# Shaping a nanobody against a bacterial GIY-YIG domain

A tyrosine projects from a helix of the target, a bacterial GIY-YIG domain-containing protein. Around it lie an arginine, a histidine and a valine, with loops and lysine-bearing strands nearby. The binder we consider for this site is a nanobody.

Target sequence: MTWYFYVVQTVKGALYAGITTNVRRRYHEHVTGSRKAAKFLRANPPSKLVFKCRIGSRSLALKVEYRFKRLPKRSKEAIIRTGVLHFDRKSGEIQQ

Starting nanobody: QVQLVESGGGLVQAGGSLRLSCAASGFNSDDYIEHWYRQAPGKEREWVAAITGILGITHYADSVKGRFTISRDNAKNTVYLQMNSLKPEDTAVYYCNVNFVSRGGRPIDYWGQGTQVTVSA

A model of the two together, with the target as the first chain:
Amino acid sequence: MTWYFYVVQTVKGALYAGITTNVRRRYHEHVTGSRKAAKFLRANPPSKLVFKCRIGSRSLALKVEYRFKRLPKRSKEAIIRTGVLHFDRKSGEIQQ
Amino acid sequence: QVQLVESGGGLVQAGGSLRLSCAASGFNSDDYIEHWYRQAPGKEREWVAAITGILGITHYADSVKGRFTISRDNAKNTVYLQMNSLKPEDTAVYYCNVNFVSRGGRPIDYWGQGTQVTVSA
Repeated sequence: MTWYFYVVQTVKGALYAGITTNVRRRYHEHVTGSRKAAKFLRANPPSKLVFKCRIGSRSLALKVEYRFKRLPKRSKEAIIRTGVLHFDRKSGEIQQ
Repeated sequence: QVQLVESGGGLVQAGGSLRLSCAASGFNSDDYIEHWYRQAPGKEREWVAAITGILGITHYADSVKGRFTISRDNAKNTVYLQMNSLKPEDTAVYYCNVNFVSRGGRPIDYWGQGTQVTVSA
């Protein structure tokens, strides 16, 4: 089962990062406002899906998500703008 | 092909009301979010309101809460923005926007052409 990393931008410009096996389903859960939607996104409506990337294992996807969340805002914005995320497939370390 | 057509803009005195419409065609997703944005001359586009496709959950910018109401008519595939107690500060081009992810996994982000709202003092 393949895990993906994704980023949603809210209407006020905040970024929400997550992992899932199905980006379309997960994004639509967030936008419908259902109980499955993240609490943050129910209170801060999505504007759009701004990034997605195939990762692989759940463990690796969790590591990449953790590392992305700790990046400086400028680095997050650069990844979103370029559409490119380079990461170490063992550690999940994001290569800038 | 996806088309979004805004209508209902015009000139109105402060304190007045207008109802904007956004008629959508050419897509068949039940899971989408529709936004209204506005852009005044010389300013960045700002978000106004949103409604979700299935559950009809509504959200509003603080600047319009209590004055604007977003709603859907599913039979007409049309989203409305009822604007009451209009102020000169509401003067802008209003855009509707539809956002979803296609069955092929591609993000879809469509914009209408905009409709002008002018609120005179």

All structures here are computer models, and every binding effect is predicted from them rather than measured. Numbering is sequential along each chain and follows no antibody scheme. Every replacement is in the binder, and each design is compared with its parent, the best design so far.

## H35Y

The binder's His35, in CDR1, hydrogen-bonds to the backbone of target Pro46. In the H35Y variant, the interaction is predicted to be greatly weakened. No reliable pose emerges. Tyrosine places its polar group farther out than histidine does, so it probably cannot make the same bond.

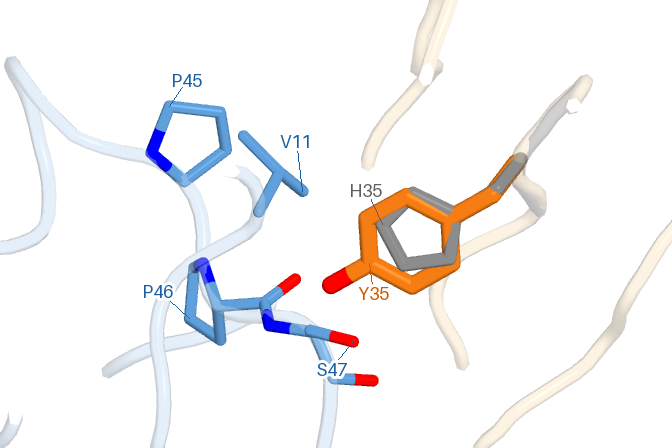
H35Y on the parent's pose near target Pro45, Pro46 and Ser47, with the old side chain gray, the new one orange and target residues blue. Dashes in these pictures mark polar contacts in a single prediction; some don't hold up in repeat predictions, and the text doesn't count them.

## T52L/S102A/G105Y

Thr52 in CDR2 packs against target Val31 and Thr32 and bonds to the latter's backbone. In CDR3, the backbones of Ser102 and Gly105 bond to target Arg24 and Lys52, respectively. This variant has far lower predicted affinity than the parent. Its placement is uncertain; added bulk at 52 or lost flexibility at 105 could be responsible.

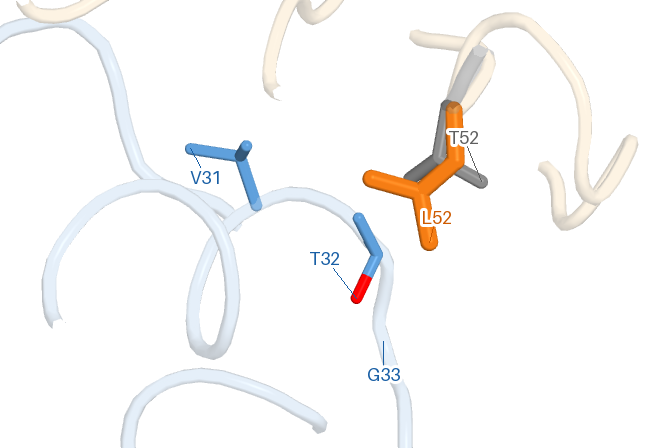
T52L on the parent's pose, beside target Val31, Thr32 and Gly33.

## I54Y/S102T/R103G

The binder's Ile54 makes no lasting contact, while Ser102 bonds to target Arg24 and Arg103 sits close to that same positive charge. This variant is predicted to be a much weaker binder than the parent. It finds no convincing pose, so any benefit from removing charge repulsion does not carry the combination.

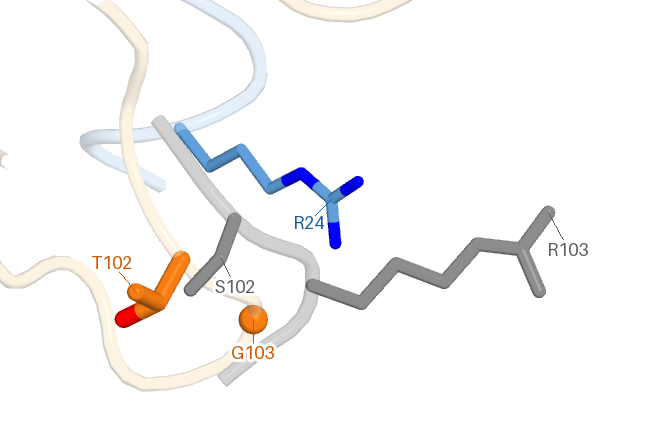
R103G and S102T beside target Arg24.

## I33D

Ile33 in CDR1 rests against target Val31. In the I33D variant, the modelled interaction is much weaker. The complex is poorly defined, probably because a carboxylate gives up water here and meets a methyl-bearing surface that offers no compensation.

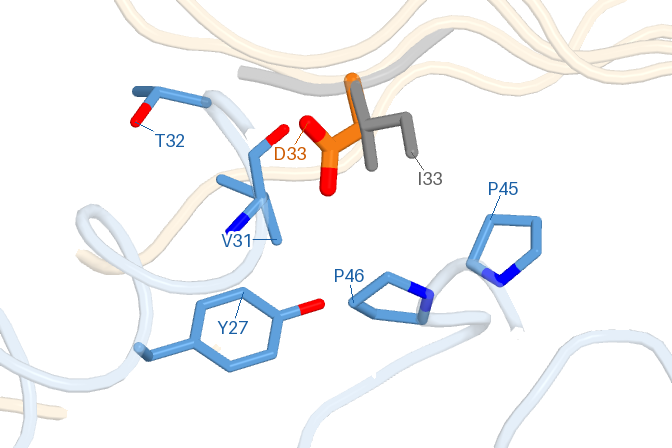
I33D on the parent's pose, near target Tyr27, Val31 and Pro46.

## Y32I/S102I/R103K

The binder's Tyr32 only grazes target Val31, and Ser102 and Arg103 lie by target Arg24. Predicted affinity falls far below the parent's. No dependable pose is found. Lysine retains the positive charge, and branched isoleucine may restrict the CDR3 backbone, but the effects cannot be separated.

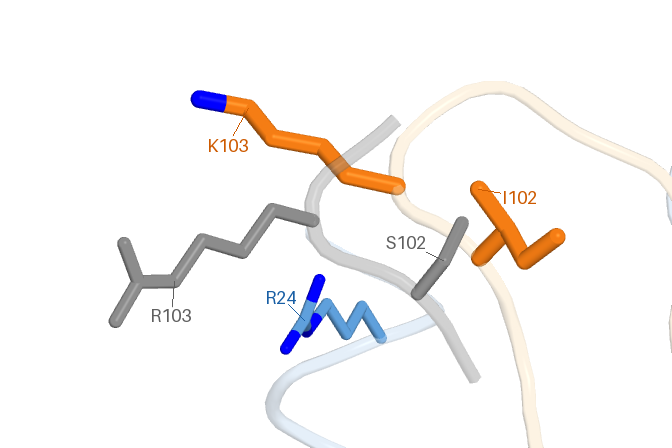
R103K and S102I beside target Arg24.

## Y32R/F100R/R103Y

The binder's Tyr32 brushes target Val31, Phe100 brushes target Tyr27 and His28, and Arg103 neighbors target Arg24. This variant is expected to bind much more weakly than the parent. Its docking is unresolved. The new arginines may be unwelcome near a basic surface, or the lost rings may have supported the binder's loops.

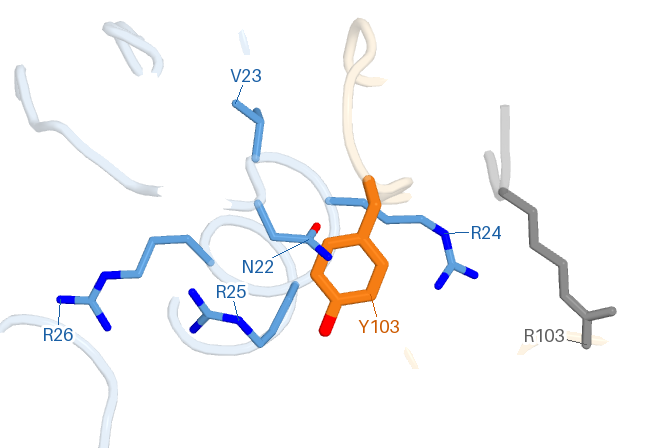
R103Y on the parent's pose, near target Arg24, Arg25 and Arg26.

## I33M/V101E/R106E

Ile33 touches target Val31, and Arg106 just reaches target Lys52. Val101 packs among target Arg24, Tyr27 and Leu49, while its backbone bonds to target Arg24 and His28. The predicted interaction is greatly weakened. There is no trustworthy pose. Putting a charge into Val101's largely nonpolar seat is a plausible cause, though it is not tested alone.

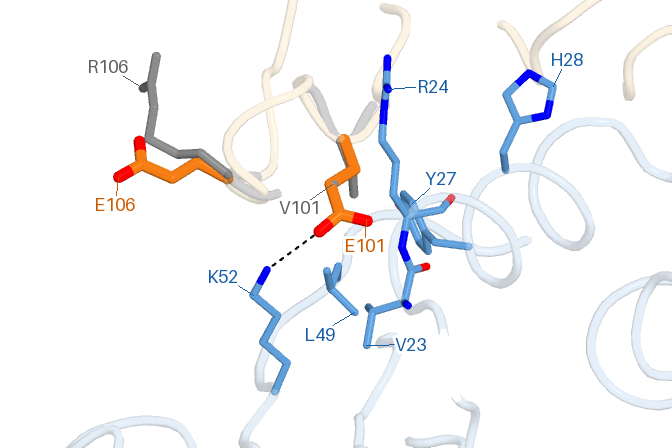
V101E and R106E near target Arg24, Tyr27, Leu49 and Lys52.

## H59Y/V101S/S102D

His59 in CDR2 lies against target Pro45, while Val101 and Ser102 hold CDR3 against the helix bearing target Arg24. Computed affinity is far lower than the parent's. The model settles on no clear arrangement. Serine, like glutamate before it, may be too polar to stand in for Val101.

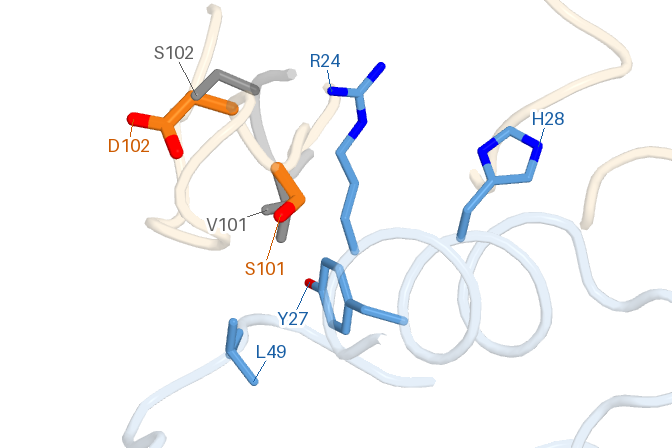
V101S and S102D near target Arg24, Tyr27, His28 and Leu49.

## S102R

Ser102 bonds to target Arg24 through its backbone. S102R is predicted to be a far weaker binder than the parent. No secure pose remains, so even a position that binds through its backbone can be sensitive to its side chain. Repulsion from Arg24 may contribute, but neutral and acidic replacements also appear in poor designs, which could reflect a loop shape that suits serine.

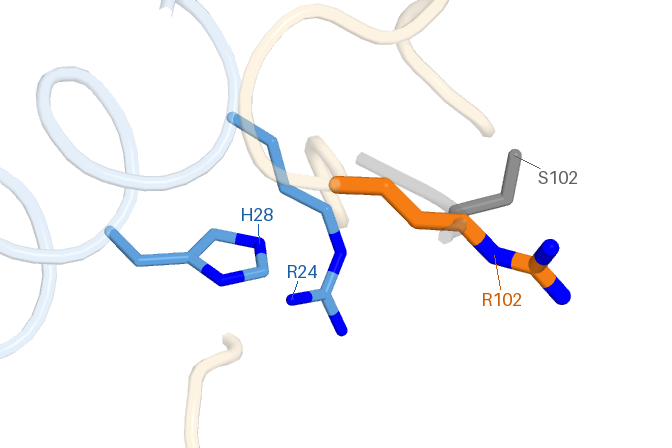
S102R on the parent's pose, beside target Arg24 and His28.

## H35S/N99W/S102D

His35 bonds to the backbone of target Pro46, and Ser102 to target Arg24. Asn99 in CDR3 bonds to target Tyr27 and packs against target Lys48. In this variant, the interaction is predicted to be severely weakened. Without a credible pose we can only infer that serine is too short at 35, or tryptophan too large at 99.

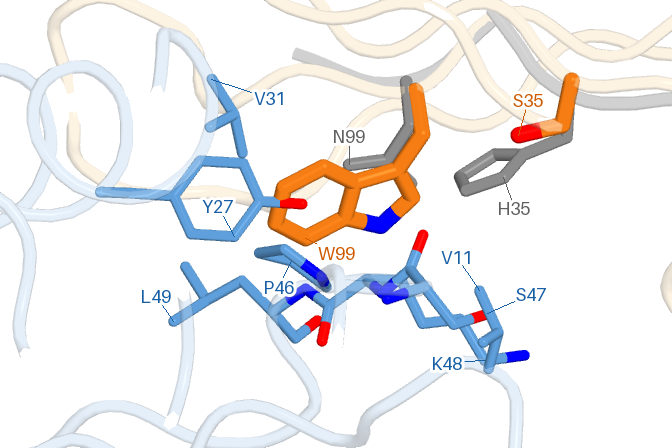
N99W and H35S on the parent's pose, near target Tyr27, Pro46 and Lys48.

## Y32H/T52I/R103F

The binder's Tyr32 skims target Val31, Thr52 engages target Val31 and Thr32, and Arg103 faces target Arg24. This variant has much lower predicted affinity than the parent. Its orientation is undetermined. Isoleucine, like leucine, may crowd position 52, although the other replacements could equally be responsible.

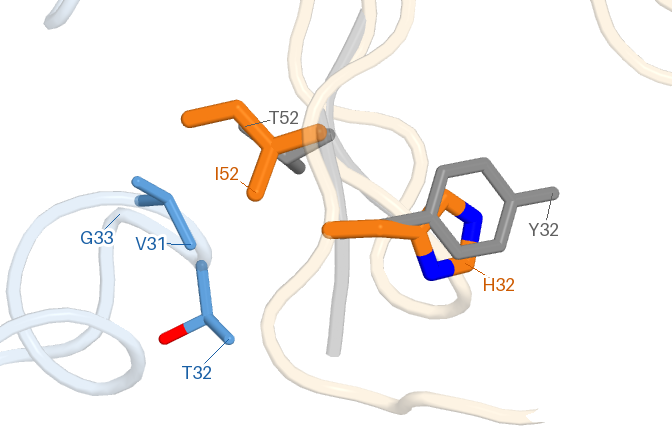
T52I and Y32H on the parent's pose, near target Val31, Thr32 and Gly33.

## H35W/T52F/N99W

The binder's His35, Thr52 and Asn99 hydrogen-bond to target Pro46, Thr32 and Tyr27, respectively. The variant is expected to be a much poorer binder than the parent. It yields no reliable complex, plausibly because large rings cannot fit where compact polar groups did. The starting sequence is still the parent.

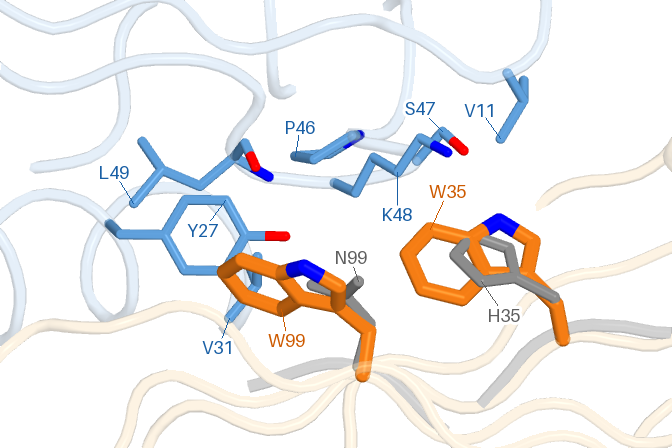
N99W and H35W on the parent's pose, near target Tyr27, Pro46 and Ser47.

## I33V/R103Q/P107M

Ile33 meets target Val31, Arg103 lies near target Arg24, and Pro107 in CDR3 rests on target Leu49. The modelled interaction is greatly weakened. No pose is well supported, and the known contacts do not explain so large a loss from these moderate changes.

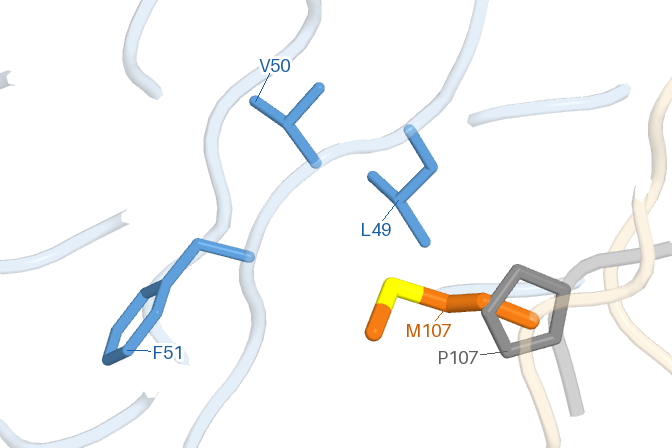
P107M beside target Leu49, Val50 and Phe51.

## D31V/L55N/R106E

Asp31 in CDR1 packs against target His28 and bonds to it through the backbone. Leu55 in CDR2 touches target Ser34, and Arg106 only just meets target Lys52. This variant has higher predicted affinity than the parent and takes its place.

The binder's new Val31 packs against target Arg24, Tyr27 and His28. Asn55 bonds to the backbone of target Thr32, and Glu106 forms a salt bridge with target Lys52. Elsewhere, binder Asp30 pairs with target Arg24 and binder Arg103 moves away from it, while binder Tyr37 and Asn99 lose their bonds to target Ser47 and Tyr27.

Better packing and charge pairing probably share the credit. R106E also appears in the poor I33M/V101E/R106E design, a reminder that a combination's result cannot be assigned to each member.

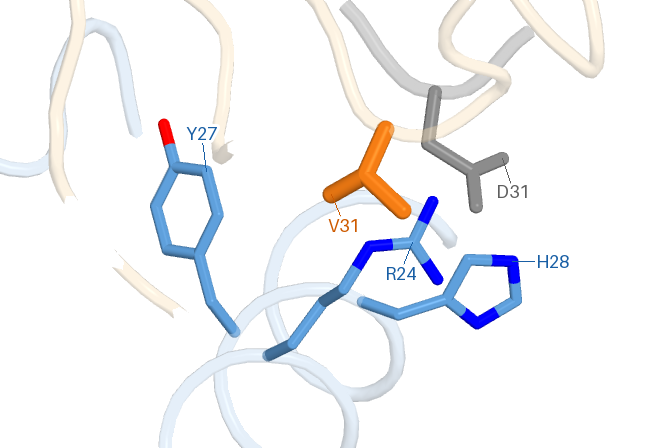
D31V beside target Arg24, Tyr27 and His28, with the old binder laid onto the new pose.

## N97K/N99Y/S102T

In the current parent, Asn97 grazes target Lys48, Asn99 packs against Lys48 and bonds to the backbone of target Leu49, and Ser102 bonds to target Arg24. This variant is predicted to be a far weaker binder and is set aside.

The pose shifts. Lys97 bonds to the backbone of target Ser47, and Tyr99 packs against target Tyr27 and Val31 while bonding to target His28. However, Thr102 holds no steady contact, binder Asp30 loses its salt bridge, and binder Val31 leaves target Tyr27 and His28. The new contacts seem to come at the expense of more valuable ones.

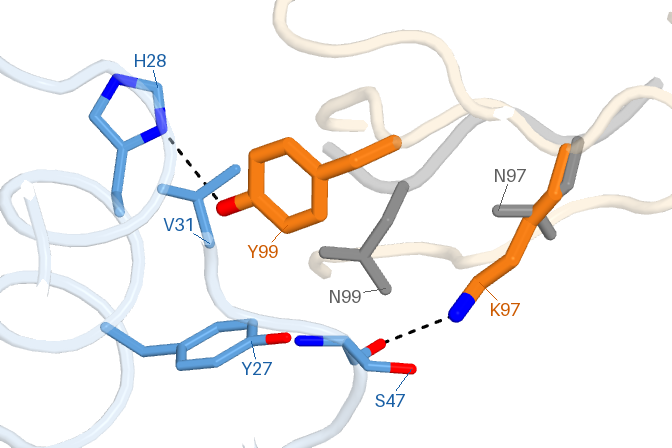
N99Y and N97K near target Tyr27, His28, Val31 and Ser47, with the old binder laid onto the new pose.

## N55S

Asn55 hydrogen-bonds to the backbone of target Thr32. In the N55S variant, the interaction is predicted to be weakened, so asparagine stays. Ser55 scarcely reaches Thr32, and new packing of binder Ile33 on target Pro46 does not compensate. This single replacement suggests that position 55 needs sufficient reach as well as polarity.

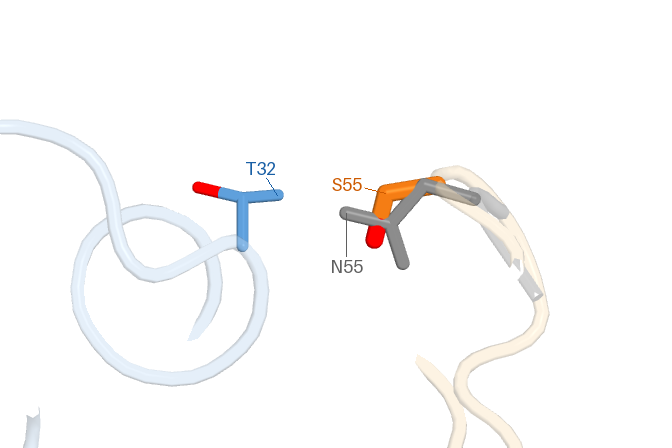
N55S beside target Thr32.

## T52V

In this parent, Thr52 packs against target Val31 but no longer has its starting hydrogen bond. T52V has higher predicted affinity and becomes the parent.

Val52 itself touches target Val31 only lightly, while binder His59 gains packing on target Val11 and binder Asn97 a bond to target Lys48. Direct contact therefore does not explain the gain. Valine may help by removing an unpaired hydroxyl without adding the bulk of leucine, isoleucine or phenylalanine.

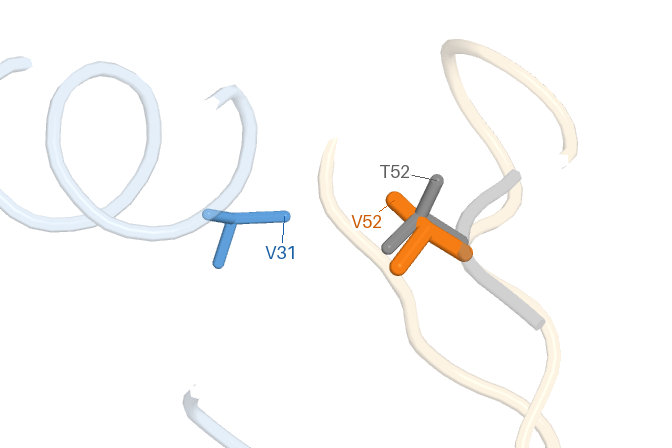
T52V beside target Val31.

## I57L/P107N/D109T

Ile57 in CDR2 has no persistent contact, Pro107 rests on target Leu49, and Asp109 forms a salt bridge with target Lys48. This variant is predicted to be a stronger binder than the parent and is carried forward.

The pose moves. Asn107 packs against target Lys48 and Leu49 and bonds to the Leu49 backbone, while Thr109 gives up the salt bridge and Leu57 lightly meets the target around Thr32. Binder His35 and Tyr37 regain their bonds to target Pro46 and Ser47, and binder Val31 trades target Arg24 and Tyr27 for target Val31. Unlike proline, asparagine can donate hydrogen bonds, which may suit this strand, but no replacement is isolated here.

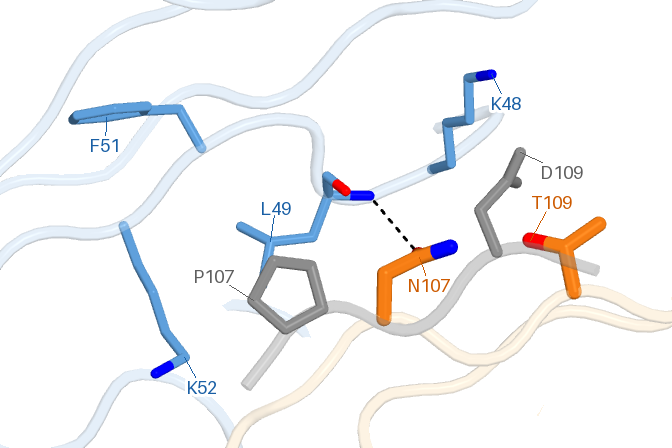
P107N and D109T near target Lys48, Leu49, Phe51 and Lys52.

## S29V/N99Y/G105T

The binder's Ser29 skims target Arg24 and His28, and Gly105 skims target Leu49 and Lys52. Asn99 bonds to target Tyr27 and packs against it and target Lys48. The predicted interaction is greatly weakened, and the parent stays. No clear pose results. Every design with a large ring at 99 fares badly, which suggests limited room, although each carries other replacements too.

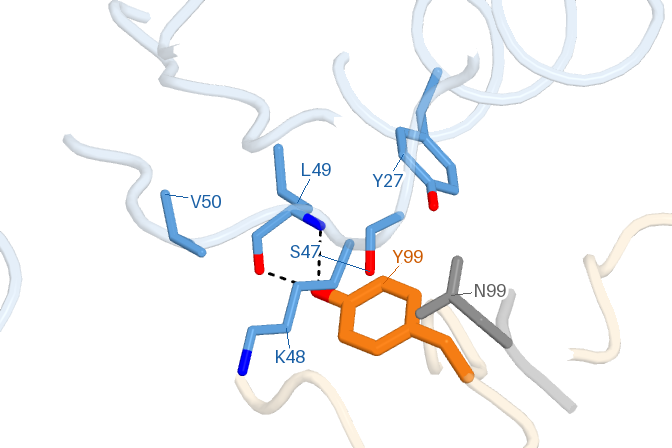
N99Y near target Tyr27, Ser47, Lys48 and Leu49.

## What this target wants

The best design is D31V/T52V/L55N/I57L/R106E/P107N/D109T. It has a well-defined modelled interface and is predicted to bind far better than the start.

Final nanobody: QVQLVESGGGLVQAGGSLRLSCAASGFNSDVYIEHWYRQAPGKEREWVAAIVGINGLTHYADSVKGRFTISRDNAKNTVYLQMNSLKPEDTAVYYCNVNFVSRGGENITYWGQGTQVTVSA

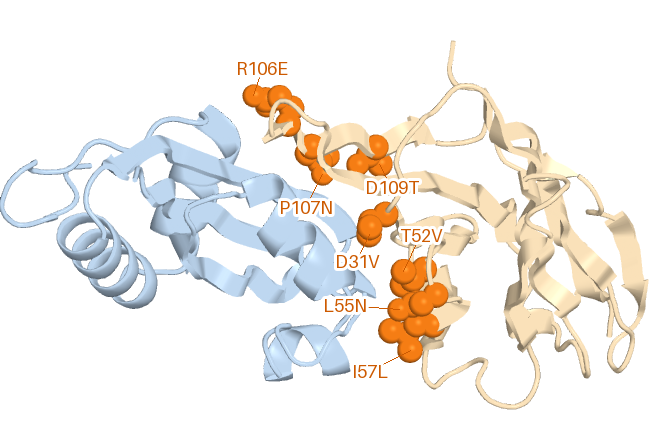
The final complex, with the target pale blue, the binder pale orange and side chains that differ from the start as orange spheres.

Along the target's helix, the predictions favor modest nonpolar side chains: binder Val101 against target Arg24, Tyr27 and Leu49, and binder Val31, Ile33 and Val52 around target Val31. Binder Trp47 and His59 cover target Pro45.

They also favor polar groups of suitable length. Binder His35, Asn55 and Asn107 reach the backbone of target Pro46, Thr32 and Leu49, respectively, while binder Tyr37 bonds to target Ser47 and Asn99 to target Tyr27. An acid at binder position 106 complements target Lys52.

The predictions argue against tyrosine at binder position 35, aspartate at 33, serine at 55 and arginine at 102, each tested alone. Combinations suggest, less firmly, avoiding bulk at 52 and 99 and polar side chains at 101. Binder Arg103 remains close to target Arg24, yet no design replacing it improves the prediction, so relieving that apparent repulsion has no support so far.